A binder for the DUF2283 domain-containing protein from Thermoactinomycetaceae faces a mixed chemical problem. Oily side chains, charged groups and polar backbone lie close together at this site, and covering the first risks stripping water from the others without offering them a new partner.

Target sequence: MAYVHLVSNNRNIKVKNTDELEENSDLNLDFDASGKVIGIEFFGFTALKFRDMNNVKKIYTKNQSDKGIIYSFRLADIKPKKSVQVNGLVLYFKGEEFEDFVGLDITDVNLYGREILDSLTI

Starting minibinder, 76 residues long: METYSFRASPKGLERLISYIQEGNREAIETFLESASRIIANSPRSDDSVPVTVERDGRRYRLRWRDPNGELREVRV

Backbone model:
Amino acid sequence: MAYVHLVSNNRNIKVKNTDELEENSDLNLDFDASGKVIGIEFFGFTALKFRDMNNVKKIYTKNQSDKGIIYSFRLADIKPKKSVQVNGLVLYFKGEEFEDFVGLDITDVNLYGREILDSLTI
Amino acid sequence: METYSFRASPKGLERLISYIQEGNREAIETFLESASRIIANSPRSDDSVPVTVERDGRRYRLRWRDPNGELREVRV
Repeated sequence: MAYVHLVSNNRNIKVKNTDELEENSDLNLDFDASGKVIGIEFFGFTALKFRDMNNVKKIYTKNQSDKGIIYSFRLADIKPKKSVQVNGLVLYFKGEEFEDFVGLDITDVNLYGREILDSLTI
Repeated sequence: METYSFRASPKGLERLISYIQEGNREAIETFLESASRIIANSPRSDDSVPVTVERDGRRYRLRWRDPNGELREVRV
């Protein structure tokens, strides 16, 4: 199992609830009180993809899109076949049945906070 | 005989218990590989519990303490 913090890991950040992703139960999403995903726990073969990322604190790359600035986390340089939109972010999968998580984009920069996202950017 | 010691989140523990009760040996081995080797970014630490898994051939024994401090066990 592996855990990725989407925001700064400090004691002012509290998990309000946790839900499995319907499309892929190997992703367990932690939500804060505002309804944004603040962390993801990964299980199964998906978790093994993180074996070289212990204690990595800067996970995002900052990109310009036609809809503004996005912050992206990628495990592989692979064009995804499926995606799932959750409040303020999009999860990407290599497989047609939502197998093989490959990355995510933060699509609502205001919800997450640009200063926080910049602090976690490579 | 091999022994694995690690911390599991409540969800991770629930999954491991289910895999052992179902006899899903492939899922047990995948879980142990990730749990013993991987702490990506930072562990989710505020509600994790210590667990041990003993493997003897094709048999597995999971042990942990519940919130009341009682030692619990499942095995296949």

All structures and binding outcomes here are computed, not measured. Each step edits the parent, the best binder so far, and edits are kept only when the variant comes out ahead.

What does serine in place of Thr30 do? Predicted affinity is lower. Threonine, on the binder's second helix, rests against the target's Phe45. Losing its methyl group may weaken that contact, but the variant has no reliable pose to check.

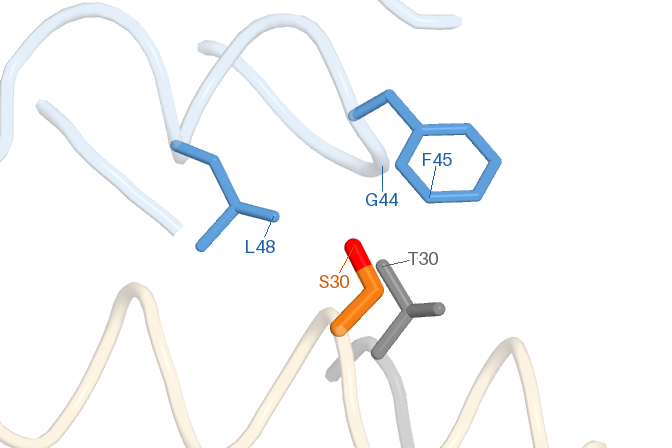
Serine in place of Thr30 near target Phe45 and Leu48, with the old side chain gray, the new one orange and target residues blue. Dashes in these pictures mark polar contacts in a single prediction; only those that persist from model to model count as bonds in the text.

What about isoleucine in place of Thr30, phenylalanine in place of Arg37 and proline in place of Asn41? This variant comes out far ahead in the prediction and becomes the parent. The binder shifts, and Ile30 covers target Gly44, Phe45 and Leu48. On the second strand, where arginine only grazed target Asn54, Phe37 meets target Ala2, Leu48, Phe50 and Arg51 and pairs its backbone with Tyr3. Pro41 rests on target Asn55. Better burial of oily surface is a likely reason, though no single edit can be credited.

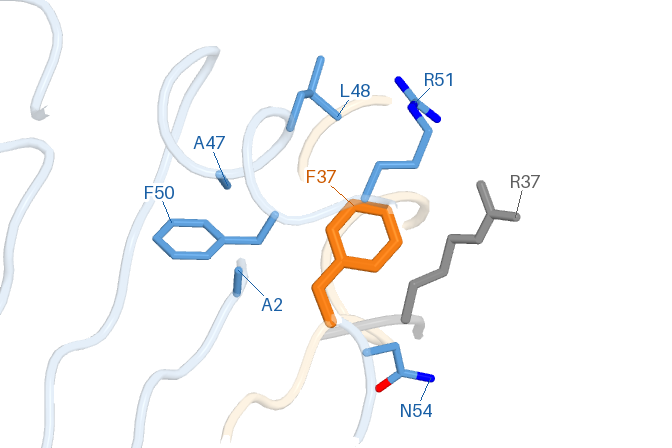
Phenylalanine in place of Arg37 near target Leu48, Phe50 and Arg51, with the old binder overlaid on the new pose.

How does the binder fare with alanine in place of Ile30, tryptophan in place of Phe31, glutamate in place of Ile39 and serine in place of Pro43? Predicted affinity is far lower, and the pose is uncertain. Ile39 lies against target Val4, Phe50 and Met53, where burying a charge is probably costly, although the other edits may contribute.

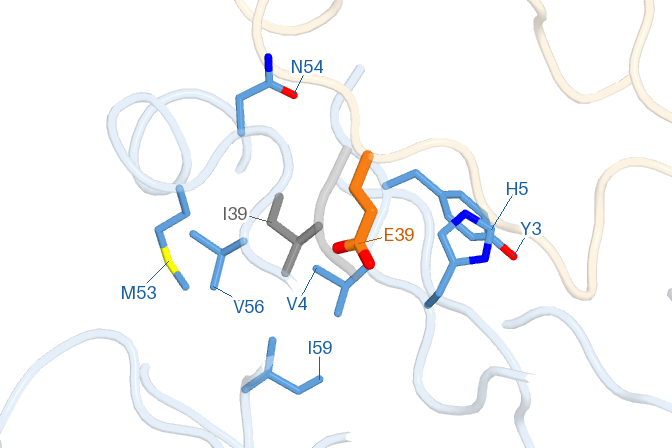
Glutamate in place of Ile39, overlaid on the parent's pose near target Val4 and Met53.

What follows from asparagine in place of Arg15, methionine in place of Ile39, serine in place of Ala40 and leucine in place of Asp46? The variant comes out behind in the prediction. The first helix loses Arg15's salt bridges to target Glu20 and Asp26. Met39 reaches more oily residues but lacks isoleucine's backbone hydrogen bonds to target Tyr3 and His5, so the polar losses may outweigh the added packing.

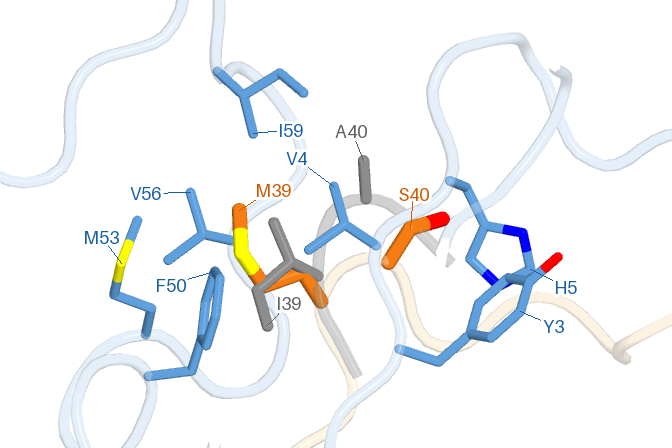
Methionine in place of Ile39 and serine in place of Ala40, near target His5, Phe50 and Ile59.

And asparagine in place of Ala40, alone? Predicted affinity is far higher, and the edit is kept. This loop position retains its backbone bond to target Val56 and its contact with Ile59, while the new amide hydrogen-bonds to the backbone of target His5 and Val7. Alanine's methyl group cannot do that, which plausibly explains the gain.

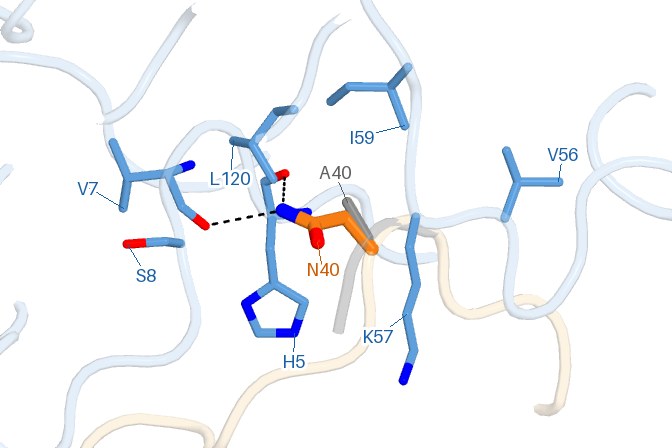
Asparagine in place of Ala40, among target His5, Val7, Val56 and Ile59.

What happens with aspartate in place of Ala8, tryptophan in place of Ser9 and aspartate in place of Glu33? The design falls far behind in the prediction, with no dependable pose. In the parent, Ala8 touches target Met1, Ser9 hydrogen-bonds to target Glu41, and Glu33 pairs with target Arg51. Added charge, greater bulk and shorter reach could each disturb these contacts.

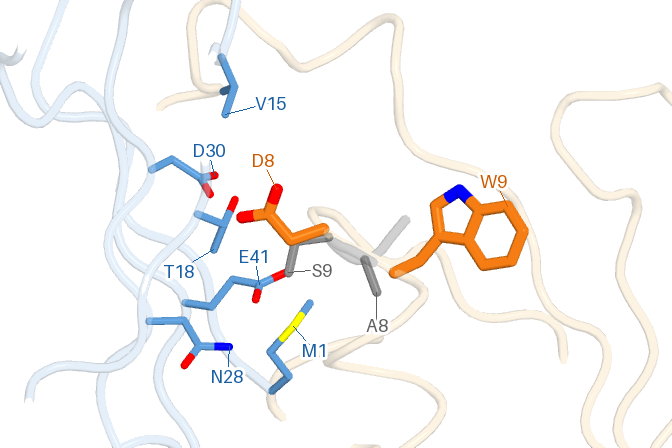
Tryptophan in place of Ser9 and aspartate in place of Ala8, overlaid on the parent's pose near target Met1, Thr18 and Glu41.

Does lysine in place of Asp47 matter? Predicted affinity is about the same, so the parent stays. This loop residue still touches target Val15 and adds hydrogen bonds to the backbone of Val15 and Lys16, perhaps merely replacing bonds to water.

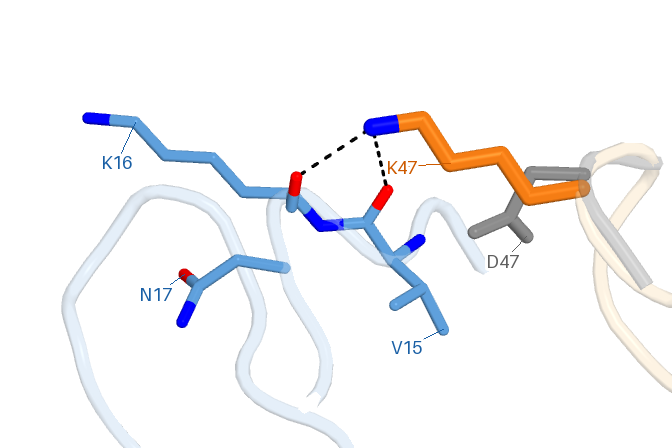
Lysine in place of Asp47, beside target Val15 and Lys16.

What of threonine in place of Arg15, asparagine in place of Ile30 and aspartate in place of Ile39? Predicted affinity is far lower. No trustworthy pose emerges, but the edits remove a salt-bridging arginine and make two oily contacts polar, and any of these could hurt.

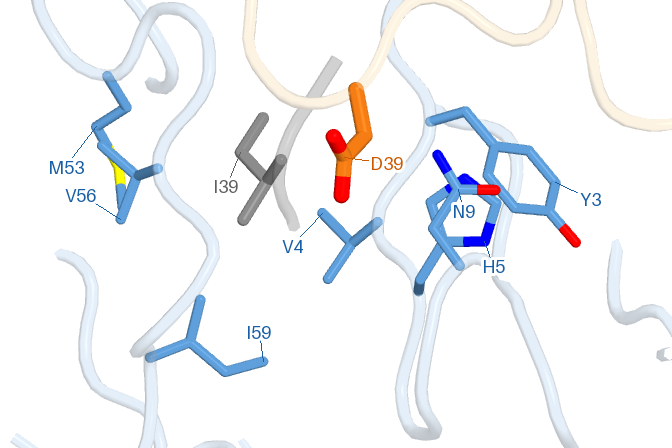
Aspartate in place of Ile39, near target Val4, Met53 and Ile59.

How does lysine in place of Arg44 compare? It comes out behind in the prediction. From its loop, arginine bridges both target Asp30 and Glu41, whereas lysine pairs only with Asp30. The charge is unchanged, so arginine's broad, forked tip seems to matter.

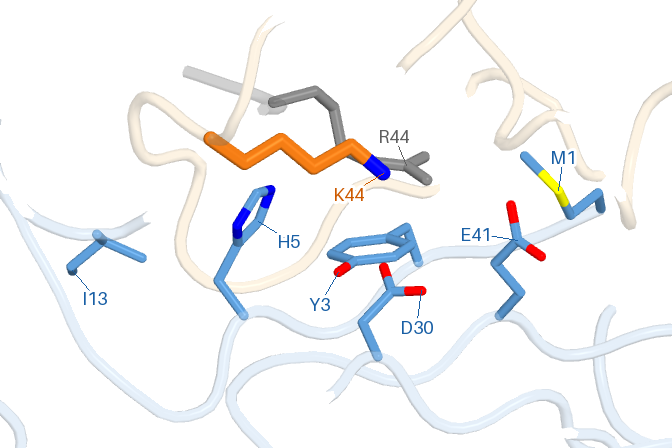
Lysine in place of Arg44, near target Asp30 and Glu41.

What comes of leucine in place of Ser36, tyrosine in place of Phe37, leucine in place of Ile39 and glutamine in place of Ser42? Predicted affinity is lower. Their backbone bonds persist, Tyr37 adds a hydrogen bond to target Arg51, and Leu39 extends to target Ile59 and Phe73. The contacts do not explain the decline.

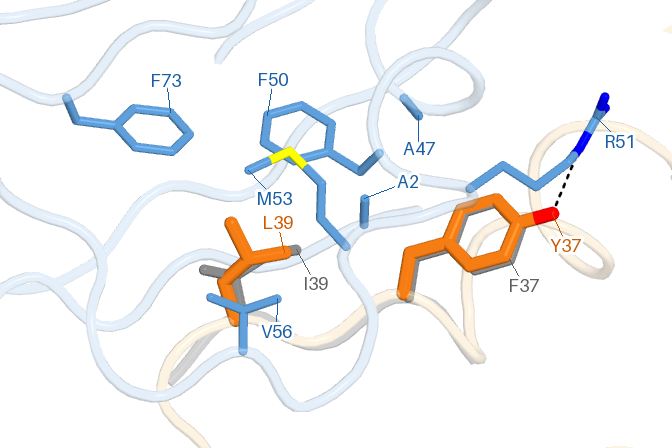
Leucine in place of Ile39 and tyrosine in place of Phe37, near target Phe50, Arg51 and Phe73.

Where do serine in place of Lys11, methionine in place of Phe31, leucine in place of Ile39 and valine in place of Arg44 leave the design? It lands far behind in the prediction. Met31 and Leu39 preserve the old contacts, but Lys11's salt bridge to target Asp19 disappears, as do Arg44's to target Asp30 and Glu41. Given the result with lysine at 44, losing arginine is a likely contributor.

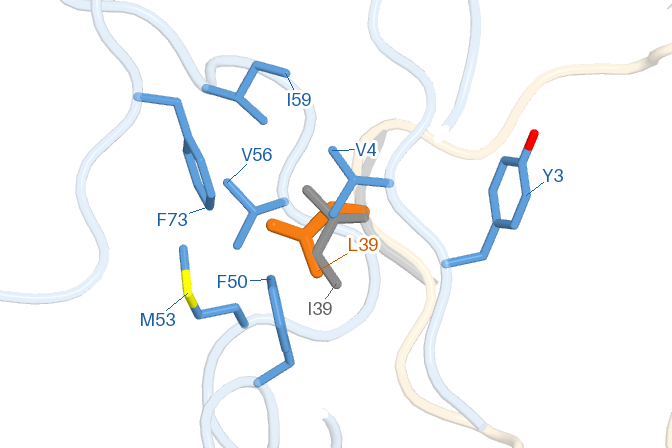
Leucine in place of Ile39, among target Val4, Phe50, Ile59 and Phe73.

What about leucine in place of Lys11, glutamate in place of Gln21, glutamate in place of Ser42 and lysine in place of Asp47? Predicted affinity is higher, and all four carry forward. Leu11 trades polar bonds for packing against target Thr18 and Asp19. In the loop, Glu42 adds contacts with target Ser8 and Ile13 and a hydrogen bond to the backbone of Asn9. Glu21 has no lasting target contact and Lys47 was neutral alone, which points tentatively to positions 11 and 42.

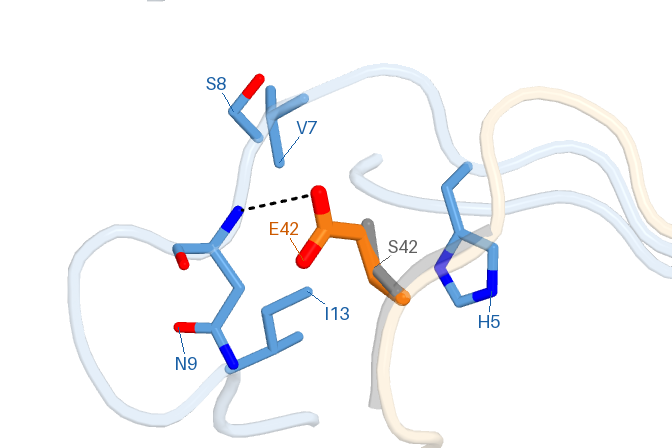
Glutamate in place of Ser42, beside target His5, Ser8, Asn9 and Ile13.

How do tyrosine in place of Phe31, glutamine in place of Asn40 and asparagine in place of Glu42 fare? They come out far behind in the prediction, without a credible pose. Tyrosine brings a hydroxyl toward target Met1 and Phe43, while changing the length of the loop side chains may misplace their bonds to the target's backbone.

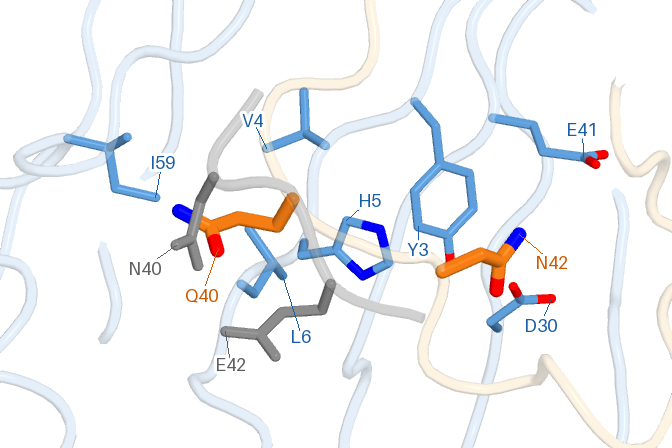
Glutamine in place of Asn40 and asparagine in place of Glu42, overlaid on the parent's pose near target His5 and Ile59.

What changes with asparagine in place of Ser36, tyrosine in place of Phe37 and valine in place of Ile39? The prediction is roughly level, and the parent stays. Valine, branched like isoleucine, keeps the same oily partners. Asn36 retains the backbone bond to target Asn54, and Tyr37's extra bond to target Arg51 brings no evident benefit in this combination.

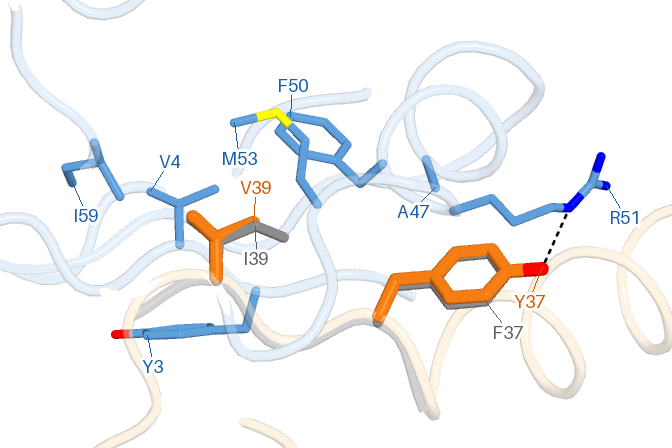
Valine in place of Ile39 and tyrosine in place of Phe37, near target Val4, Phe50 and Arg51.

And methionine in place of Phe31, lysine in place of Ile39 and leucine in place of Lys47? Predicted affinity is far lower. The binder shifts, positions 39 and 47 lose steady contact, and Met31 lacks the backbone bond to target Met1. The oily patch around binder position 39 appears to suit positive charge no better than negative.

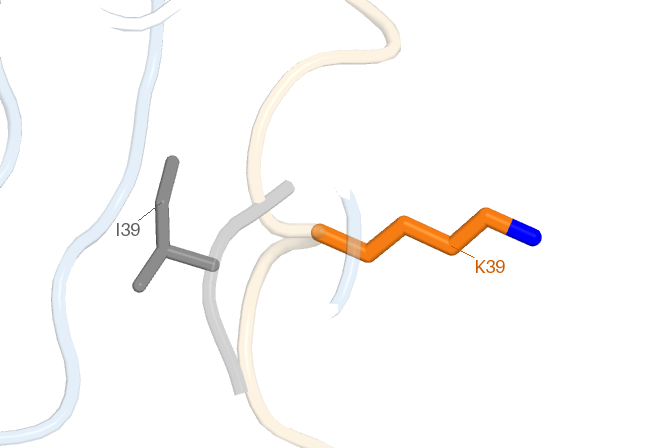
Lysine in place of Ile39, with the old binder overlaid on the new pose.

What results from methionine in place of Phe31, tryptophan in place of Glu33 and valine in place of Phe37? The variant comes out behind in the prediction. Position 31 loses target Phe43, position 37 loses target Leu48, and Trp33 lies against target Arg51 without the salt bridge. Each loss could play a part.

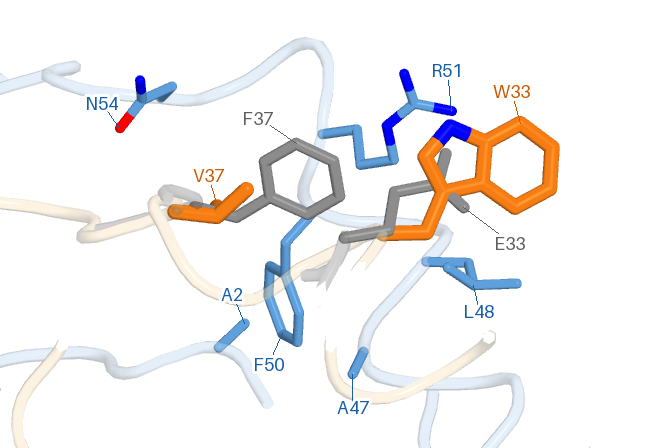
Valine in place of Phe37 and tryptophan in place of Glu33, near target Leu48, Phe50 and Arg51.

What do glycine in place of Glu33, aspartate in place of Asn40 and alanine in place of Arg44 do? Predicted affinity is far lower. Salt bridges to target Arg51, Asp30 and Glu41 vanish, and Asp40 makes no stable contact. Aspartate has asparagine's shape but cannot donate side-chain hydrogen bonds, which may be why it disengages.

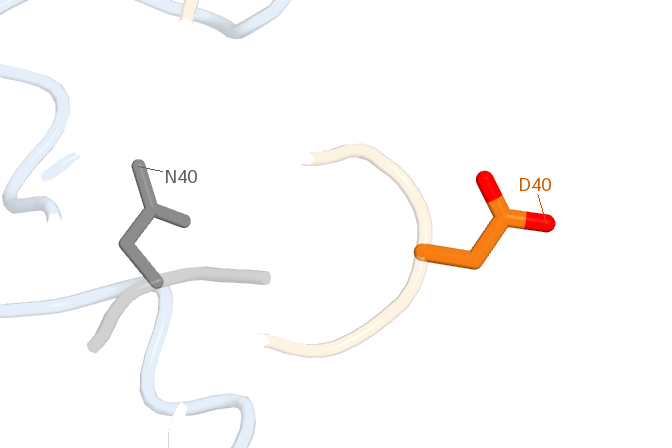
Aspartate in place of Asn40, with the old binder overlaid on the new pose.

How about histidine in place of Arg15, alanine in place of Ile30 and aspartate in place of Glu42? This variant finishes far behind in the prediction, its pose unresolved. All three side chains are shorter and may fall short of their target partners, including Glu20, Phe45 and Asn9 respectively.

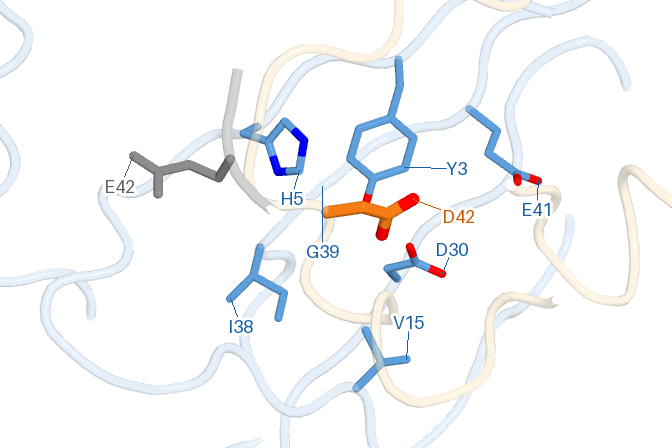
Aspartate in place of Glu42, overlaid on the parent's pose near target Tyr3, His5 and Val15.

The best design overall carries Leu11, Glu21, Ile30, Phe37, Asn40, Pro41, Glu42 and Lys47, and its predicted affinity is far higher than the starting binder's.

Final sequence: METYSFRASPLGLERLISYIEEGNREAIEIFLESASFIINPEPRSDKSVPVTVERDGRRYRLRWRDPNGELREVRV

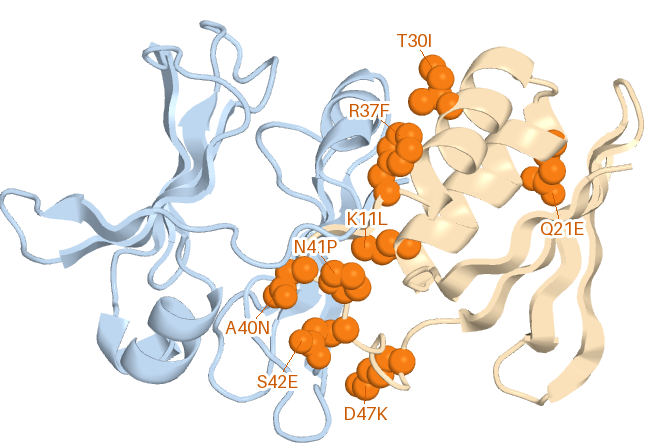
The final complex, with the target pale blue, the binder pale orange and side chains that differ from the start as orange spheres.

For this target, the predictions favor a binder strand that pairs with the backbone of target Tyr3 and His5, supported by oily side chains: isoleucine at binder position 30, phenylalanine at 31, an aromatic ring at 37, and isoleucine or valine at 39. Around that core they favor precisely fitted polar groups. The clearest cases are asparagine at 40, bonding to the target's backbone, and arginine at 44, spanning two acids. Combined edits also support Arg15, Glu33 and Glu42, though less directly. The predictions argue against charge at 39, small or polar residues at 30, and shortening the side chains that reach target Glu20, Asp26, Asp30 and Glu41.